Side-chain variants of a minibinder against a mannose PTS component

The target is the PTS system mannose-specific EIIBCA component from Chlamydiota.

Target sequence, possibly one domain of the protein: MLNLLFGKEELMVTISHYLDPKMIIFLNGKSRDDVIKSLVDTLVKERKVDHNESLFDAIIEREKIVTTGIGMGVAIPHAKLQEYDDFFIAVGILDKGVDWDALDNNPVRLVFLIGGPDDKQTEYLQILSSLTLALKDEERRKKILNAKSPEEVVKLFEGF

Starting binder sequence: PSELERTIVKSIGLARIMAYNGNIEASAVLSNFIDELIRDSDELSEAAKRKYLGMVERVRRLL

Predicted complex (target, then binder):
């Protein structure tokens, strides 16, 4: 019923298709930039992106414009670059809150880093819509924070 | 309208529904992403940008 009210099928992608357990990382939270760097480094390690630092730099430059700490303990650092063909998501689950200058002034514990092409704006908005709907649920956020494995996290996005 | 424009309008509608249902933070988050996408678009005319940004602003007034 709620899915039909929100028009989810026309605005949705299946978020679990973008989630790779190898890109879901439990991290010691030190600083925003350290967390972003760790996620980008994992993307490089898992061969989702090349070795250069263009993604890290693009995300940091975008972060200077307006915080991606959206509230509720969540941040969505992101960048779109011409060199990418497909969207990818790296997830950071932080052991403690990290200052992100978030809109609600709460520290961040959940990070959804998004990278992808700069010419697929419809898919980009569908990803963001799907994530927003999934993450507005406080119980889902709590379960992600308490997950014991990356696979458990992926299962929490079933139906999304 | 283009596929992008249809998606923008539907996403604004979703943000509005979120606001009416009391999902204030989710509505604000989605509205901010839509705003960013509109401003960054090379596909939209300046007139289209003004139209859709106006629609986003009307949703923000519910918050």
């Amino acid at each position: 019923m709620l899915n039909l009210l929100f028009g989810k099928e026309e605005l949705m992608v299946t978020i679990s298709h973008y989630l790779d357990p190898k890109m879901i990382i439990f991290l010691n939270g030190k600083s925003r930039d350290d967390v972003i760097k760790s996620l980008v480094d994992t993307l490089v390690k898992e061969r989702k992106v090349d070795h250069n630092e263009s993604l890290f730099d693009a995300i940091i430059e975008r972060e200077k414009i307006v915080t991606t700490g959206i509230g509720m303990g969540v941040a969505i650092p992101h960048a779109k670059l011409q060199e990418y063909d497909d969207f990818f998501i790296a997830v950071g689950i932080l052991d403690k809150g990290v200052d992100w200058d978030a809109l609600d002034n709460n520290p961040v514990r959940l990070v959804f880093l998004i990278g992808g092409p700069d010419d697929k704006q419809t898919e980009y908005l569908q990803i963001l819509s799907s994530l927003t709907l999934a993450l507005k649920d406080e119980e889902r956020r709590k379960k992600i924070l308490n997950a014991k494995s990356p696979e458990e996290v992926v299962k929490l996005f079933e139906g999304f | 309208p283009s596929e992008l424009e249809r998606t923008i309008v539907k996403s604004i509608g979703l943000a509005r529904i979120m606001a009416y249902n009391g999902n204030i933070e989710a509505s604000a988050v989605l509205s901010n992403f839509i705003d960013e996408l509109i401003r960054d678009s090379d596909e939209l005319s300046e007139a289209a940008k003004r139209k859709y940004l106006g629609m986003v602003e009307r949703v923000r007034r519910l918050l």

All structures and binding outcomes described here are computational predictions, and none comes from an experiment.

(1) Following the swaps of binder lysine 10 to methionine and methionine 18 to valine, predicted binding is greatly reduced. Both positions lie in the first helix. In the starting design, Lys10 forms a salt bridge with target Glu10 and rests against target Leu11, while Met18 reaches target Thr132 and Leu133. One swap removes a positive charge, and the other shortens a flexible nonpolar side chain. The variant cannot be placed reliably on the target, so its contacts are unknown, and this pairing alone cannot apportion the loss. The starting design remains the template, the best design so far and the basis of the next variant.

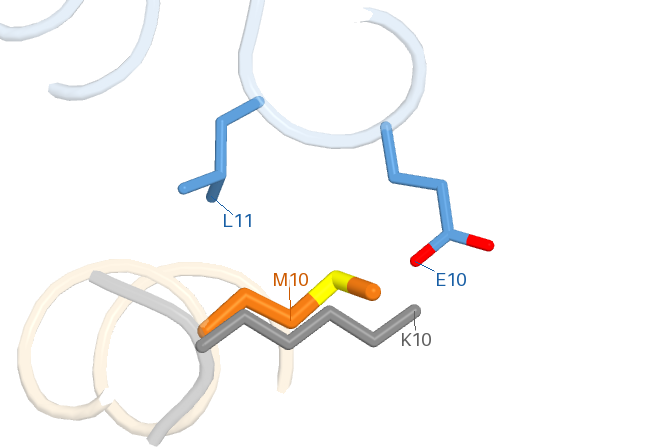
Binder lysine 10 to methionine, overlaid on the template's pose beside target Glu10 and Leu11, with the old side chain in gray, the new one in orange and target residues in blue. Only one of the repeated predictions is pictured each time, with dashes for its possible hydrogen bonds; the description keeps to bonds found in a majority of the models.

(2) Introduced into the binder, lysine 10 to glycine gives a predicted affinity that is severely compromised. Glycine has neither the amino group that pairs with target Glu10 nor a hydrocarbon stem to lay against target Leu11, and it tends to destabilize helices. Any of these could contribute, but no dependable model of the complex emerges to distinguish them. The swap is dropped.

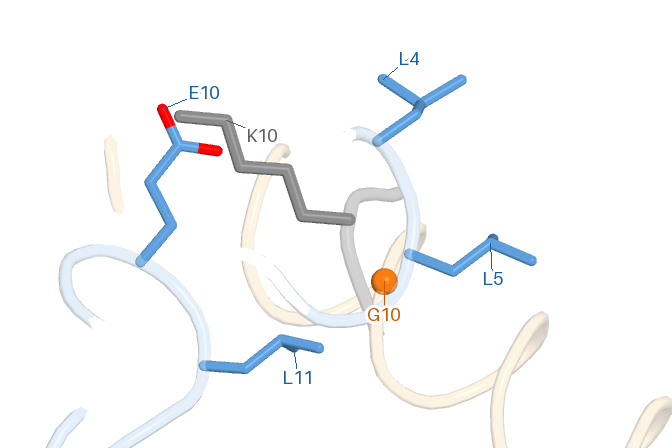
Binder lysine 10 to glycine, with target Leu4, Leu5, Glu10 and Leu11.

(3) Versus the template, a variant changing serine 11 to leucine and isoleucine 17 to tyrosine is predicted to bind worse. Binder Ser11, in the first helix, sits against target Leu125. The leucine keeps that contact and also reaches the target's own Leu11, but binder Thr7, one turn away, loses touch with target Leu125. Position 17 has no lasting contact in either form. Crowding at position 11 is a plausible cause, although the tyrosine cannot be excluded. Neither swap is kept.

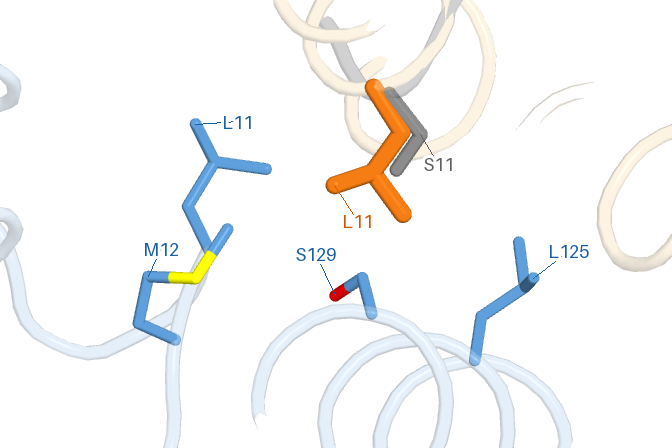
Binder serine 11 to leucine, with target Leu11, Met12, Leu125 and Ser129.

(4) Glutamate 36 to threonine, in the binder's second helix, is about neutral for computed binding. Glu36 makes a salt bridge with target Arg62 and a hydrogen bond to target His78, whereas the short, uncharged threonine only grazes Arg62. Nearby, binder Phe33 gives up target Ile76 and gains target Tyr124 and Leu125. The new packing may offset the lost polar bonds, or those bonds may be worth little once the cost of displacing water is paid. The template retains Glu36.

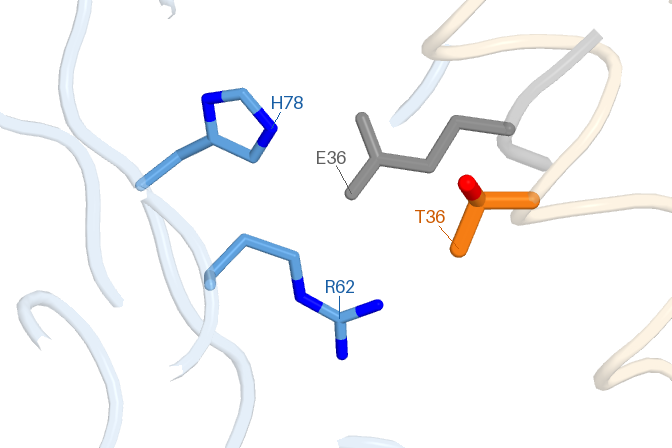
Binder glutamate 36 to threonine, with target Arg62 and His78.

(5) If lysine 10 to methionine is made alone, the binder is expected to bind the target far worse. Again the bound arrangement is too uncertain to read, and this swap is evidently enough for a large loss without any change at position 18. Methionine approaches lysine in length and suits a helix, but it cannot form a salt bridge with target Glu10. Together with the glycine result, this points to the positive charge as the feature that matters. Lys10 stays.

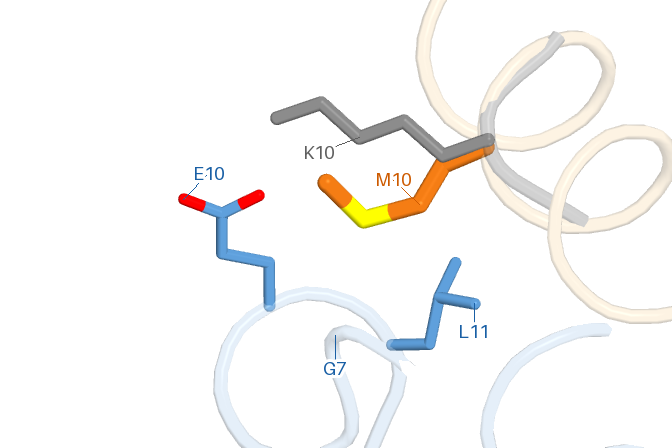
Binder lysine 10 to methionine, overlaid on the template's pose beside target Gly7, Glu10 and Leu11.

(6) Following the swaps of leucine 14 to methionine and glutamate 25 to tyrosine, modelled binding is greatly enhanced. In the first helix, binder Leu14 touches target Leu11 and Leu133; the more flexible methionine keeps Leu133 and meets Ser129 in place of Leu11. In the second helix, binder Glu25 lies against target Met72, close to the negative charge of target Asp104. Tyrosine removes that pairing of like charges and settles against target Leu103 and Asp104. Relief of repulsion and a better nonpolar fit are both reasonable explanations, but neither swap is tested alone. The variant becomes the template.

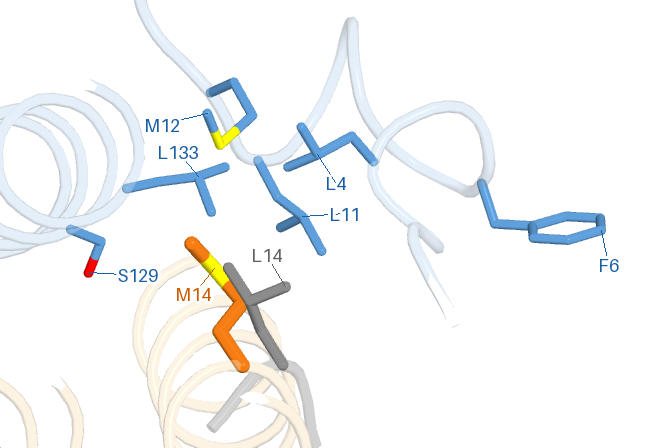
Binder leucine 14 to methionine, with target residues including Leu11, Met12, Ser129 and Leu133.

(7) Introduced together, serine 11 to tyrosine and asparagine 32 to phenylalanine give a predicted affinity that is sharply lower. In this template, binder Ser11 touches target Leu125 and hydrogen-bonds to target Ser129. Tyrosine loses that bond and spreads across target Phe6, Leu125 and Gln126. In the second helix, Phe32 presses on target Val66, which Asn32 only brushes. The whole binder shifts: its Glu3, Thr7 and Met14 part from target Thr122, Leu125 and Leu133, respectively. Its Thr7 gains a hydrogen bond to target Thr122, and its Met14 and Ile17 meet target Leu2 and Leu5. The added bulk seems to unseat the binder, though either ring could be responsible. Both swaps are discarded.

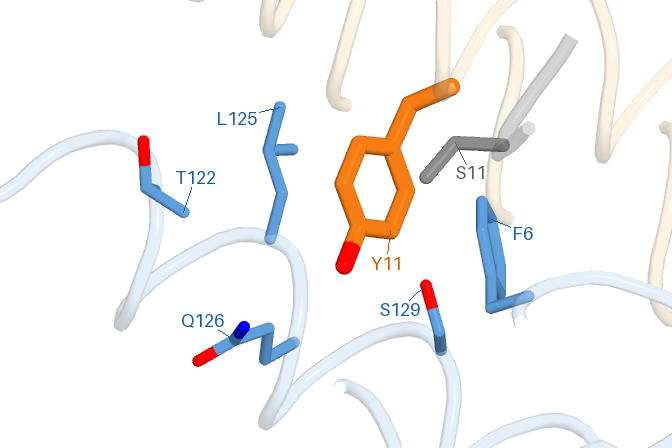
Binder serine 11 to tyrosine, with target Phe6, Thr122, Leu125, Gln126 and Ser129.

(8) Versus the template, the isoleucine 17 to asparagine variant is predicted to bind better. Neither side chain holds a persistent contact with the target from this site on the first helix, so the contacts do not explain the gain. An amide is generally more at ease in water than a branched hydrocarbon, but whether that matters here is conjecture. Asn17 is carried forward in the new template.

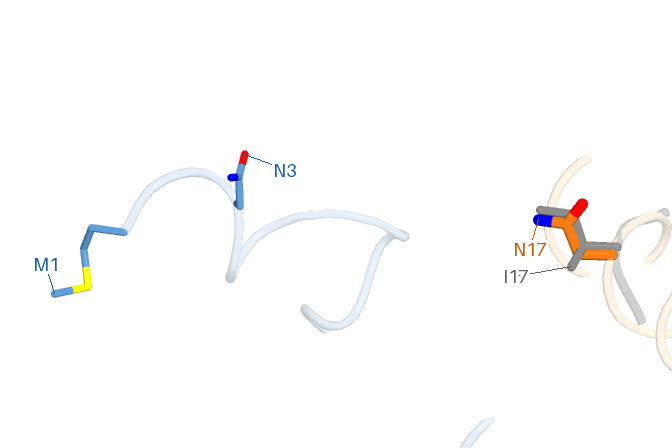
Binder isoleucine 17 to asparagine, with target Met1 and Asn3.

(9) Phenylalanine 33 to tyrosine is unfavorable for predicted binding. From the binder's second helix, Phe33 fits against target Ile76, His78 and Leu128. Tyrosine retains these partners and adds target Ile70, yet its hydroxyl gains no hydrogen bond to the target. The likely cost is that of moving a polar group out of water into largely nonpolar surroundings, which extra contact need not repay. The template keeps Phe33.

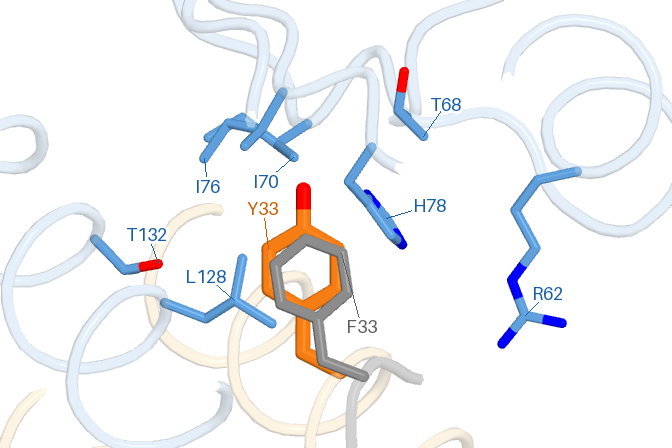
Binder phenylalanine 33 to tyrosine, with target residues including Ile70, Ile76, His78 and Leu128.

(10) If phenylalanine 33 is changed to isoleucine, the binder is expected to bind about equally well. The smaller side chain still meets target His78 and Leu128 but no longer reaches Ile76, and binder Glu36 loses its hydrogen bond to target His78. Set beside the tyrosine variant, this suggests that nonpolar character counts for more at this site than an aromatic ring does. The template is unchanged.

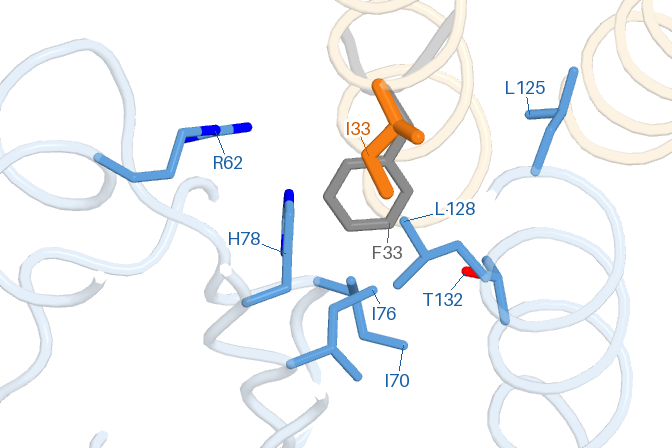
Binder phenylalanine 33 to isoleucine, with target residues including Ile70, Ile76, His78 and Leu128.

(11) Following the swaps of alanine 28 to valine and glutamate 36 to glutamine, both in the second helix, computed binding is reduced. Val28 makes fuller contact with target Leu103 than Ala28 does. Gln36 gives up the salt bridge to target Arg62 and the hydrogen bond to target His78, and finds no stable replacement. That loss may contribute, but threonine forfeits the same bonds at no evident cost in an earlier template, so the valine or the changed background may also matter. Neither swap is retained.

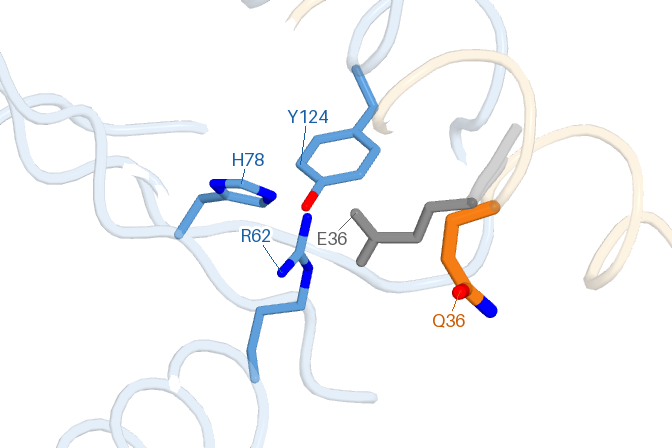
Binder glutamate 36 to glutamine, with target Arg62, His78 and Tyr124.

(12) Introduced into the loop between the binder's first two helices, asparagine 23 to glutamate gives a predicted affinity that is essentially conserved. Asn23 already lies against target Lys136. Glutamate adds a salt bridge to that contact, and binder Ala26 also comes to touch the lysine. Ion pairs that compete with water often yield little net energy, which may be the case here. Asn23 remains in the template.

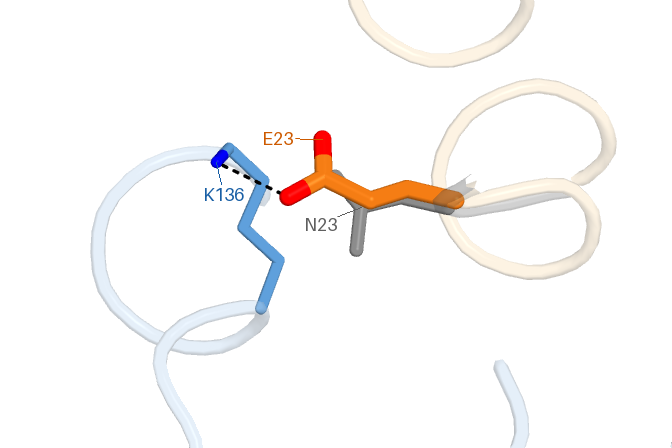
Binder asparagine 23 to glutamate, with target Lys136.

(13) Versus the template, the valine 29 to glycine variant binds better in the predictions. Binder Val29, in the second helix, bears on target Ile70 and Leu103, both of which glycine scarcely reaches. With the valine gone, however, binder Phe33, one turn along, gains contact with target Ile70. Removing the branched side chain may let the ring seat more fully, enough to outweigh the usual penalty for glycine in a helix. This variant becomes the template.

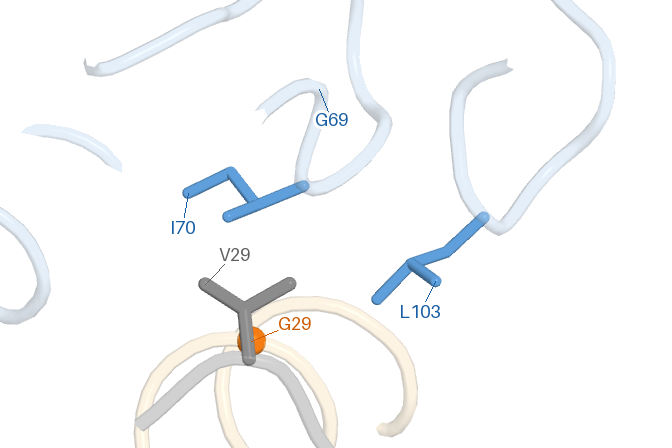
Binder valine 29 to glycine, with target Gly69, Ile70 and Leu103.

(14) Aspartate 42 to leucine is roughly neutral for modelled binding. The position lies in a binder loop beyond the second helix, and neither residue engages the target. Even the exchange of a charge for a hydrocarbon appears to matter little this far from the interface. The swap is not adopted.

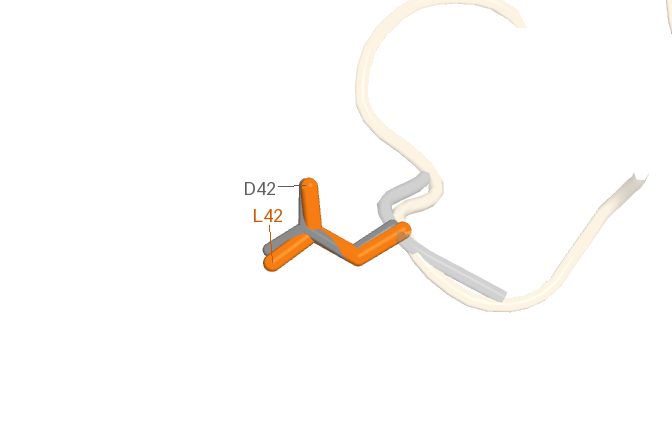
Binder aspartate 42 to leucine, with no target residue near enough to be shown.

(15) If serine 11 is changed to alanine, the binder is predicted to bind about as well as before. Alanine preserves the contact with target Leu125 but cannot hydrogen-bond to target Ser129, while binder Ile8 joins the packing around Leu125. The hydrogen bond therefore looks dispensable. Since the variants carrying leucine or tyrosine here both lose ground, albeit alongside other swaps, small size is the more probable requirement. The template keeps Ser11.

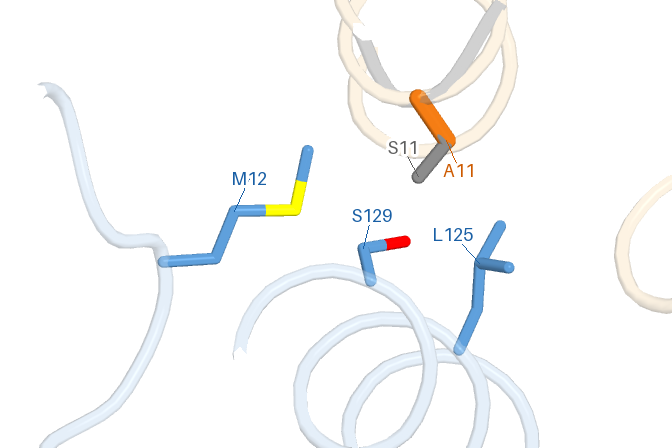
Binder serine 11 to alanine, with target Met12, Leu125 and Ser129.

(16) Following the swap of threonine 7 to valine in the first helix, predicted binding is practically unaltered. Both side chains lie against target Thr122 and Leu125, and valine trades target Met12 for Gln126. Binder Leu4 and Ile8 pick up target Thr122 and Leu125, respectively. Threonine and valine have nearly the same branched shape, so fit seems to matter more here than the hydroxyl. Thr7 stays.

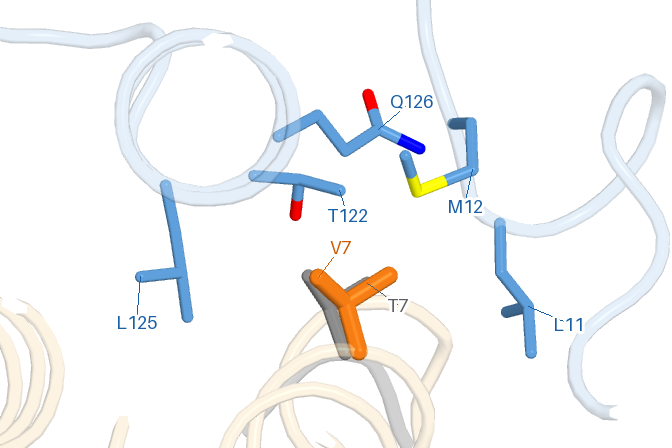
Binder threonine 7 to valine, with target Leu11, Met12, Thr122, Leu125 and Gln126.

(17) Introduced near the end of the binder's first helix, asparagine 21 to leucine leaves the computed affinity about where it was. Neither residue makes a sustained contact with the target, so the added nonpolar surface has no evident partner. Binder Ile8 again meets target Leu125, as in the two preceding variants, without a clear benefit. The swap is not kept.

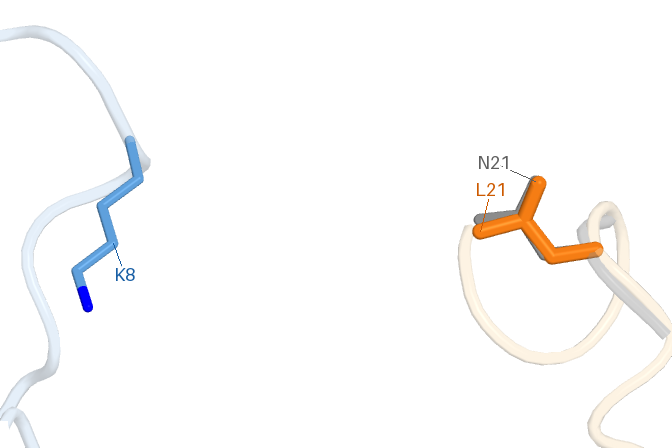
Binder asparagine 21 to leucine, with target Lys8.

The best design overall is variant 13, which combines leucine 14 to methionine, isoleucine 17 to asparagine, glutamate 25 to tyrosine and valine 29 to glycine. It is predicted to bind far better than the starting design, and its interface is modelled with confidence.

Final binder sequence: PSELERTIVKSIGMARNMAYNGNIYASAGLSNFIDELIRDSDELSEAAKRKYLGMVERVRRLL

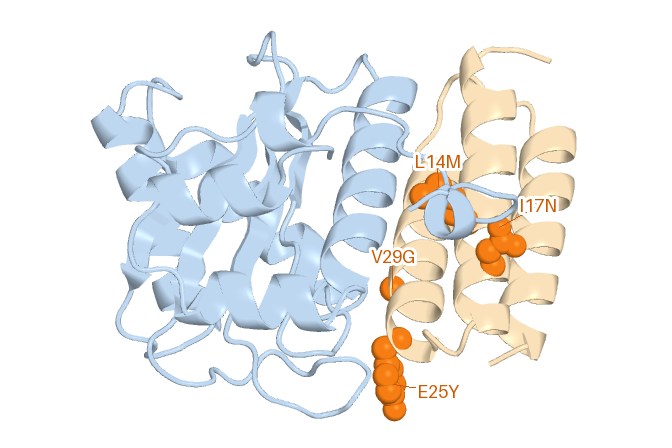
The whole final complex, with the target in pale blue, the binder in pale orange and the side chains that differ from the start as orange spheres.

Against this target, the predictions favor two binder helices laid along the helical surface from target Gln121 to Lys136. On the first, the clearest preference is for a positive charge at position 10, facing target Glu10. Position 7 accepts threonine or valine, and position 11 a small residue, both against target Leu125. Flexible methionines at 14 and 18 cover target Leu133 and its neighbors. Position 17 does better with asparagine than isoleucine, despite lacking a steady partner.

On the second helix, the favored design places tyrosine at 25 against target Leu103 and Asp104, a choice tested only together with Met14. It has glycine at 29 and a nonpolar residue at 33 against target His78 and Leu128, while binder Leu30 and Leu37 rest on the target helix. Binder Glu36 pairs with target Arg62, although the evidence that it is needed is mixed.

The predictions argue against removing the charge at binder position 10 or adding a hydroxyl to the ring at 33 and, less certainly, against bulk at 11 or an acid at 25. They show no clear reward for an extra salt bridge at 23, or for leucine at 21 or 42, where it finds no target surface to cover.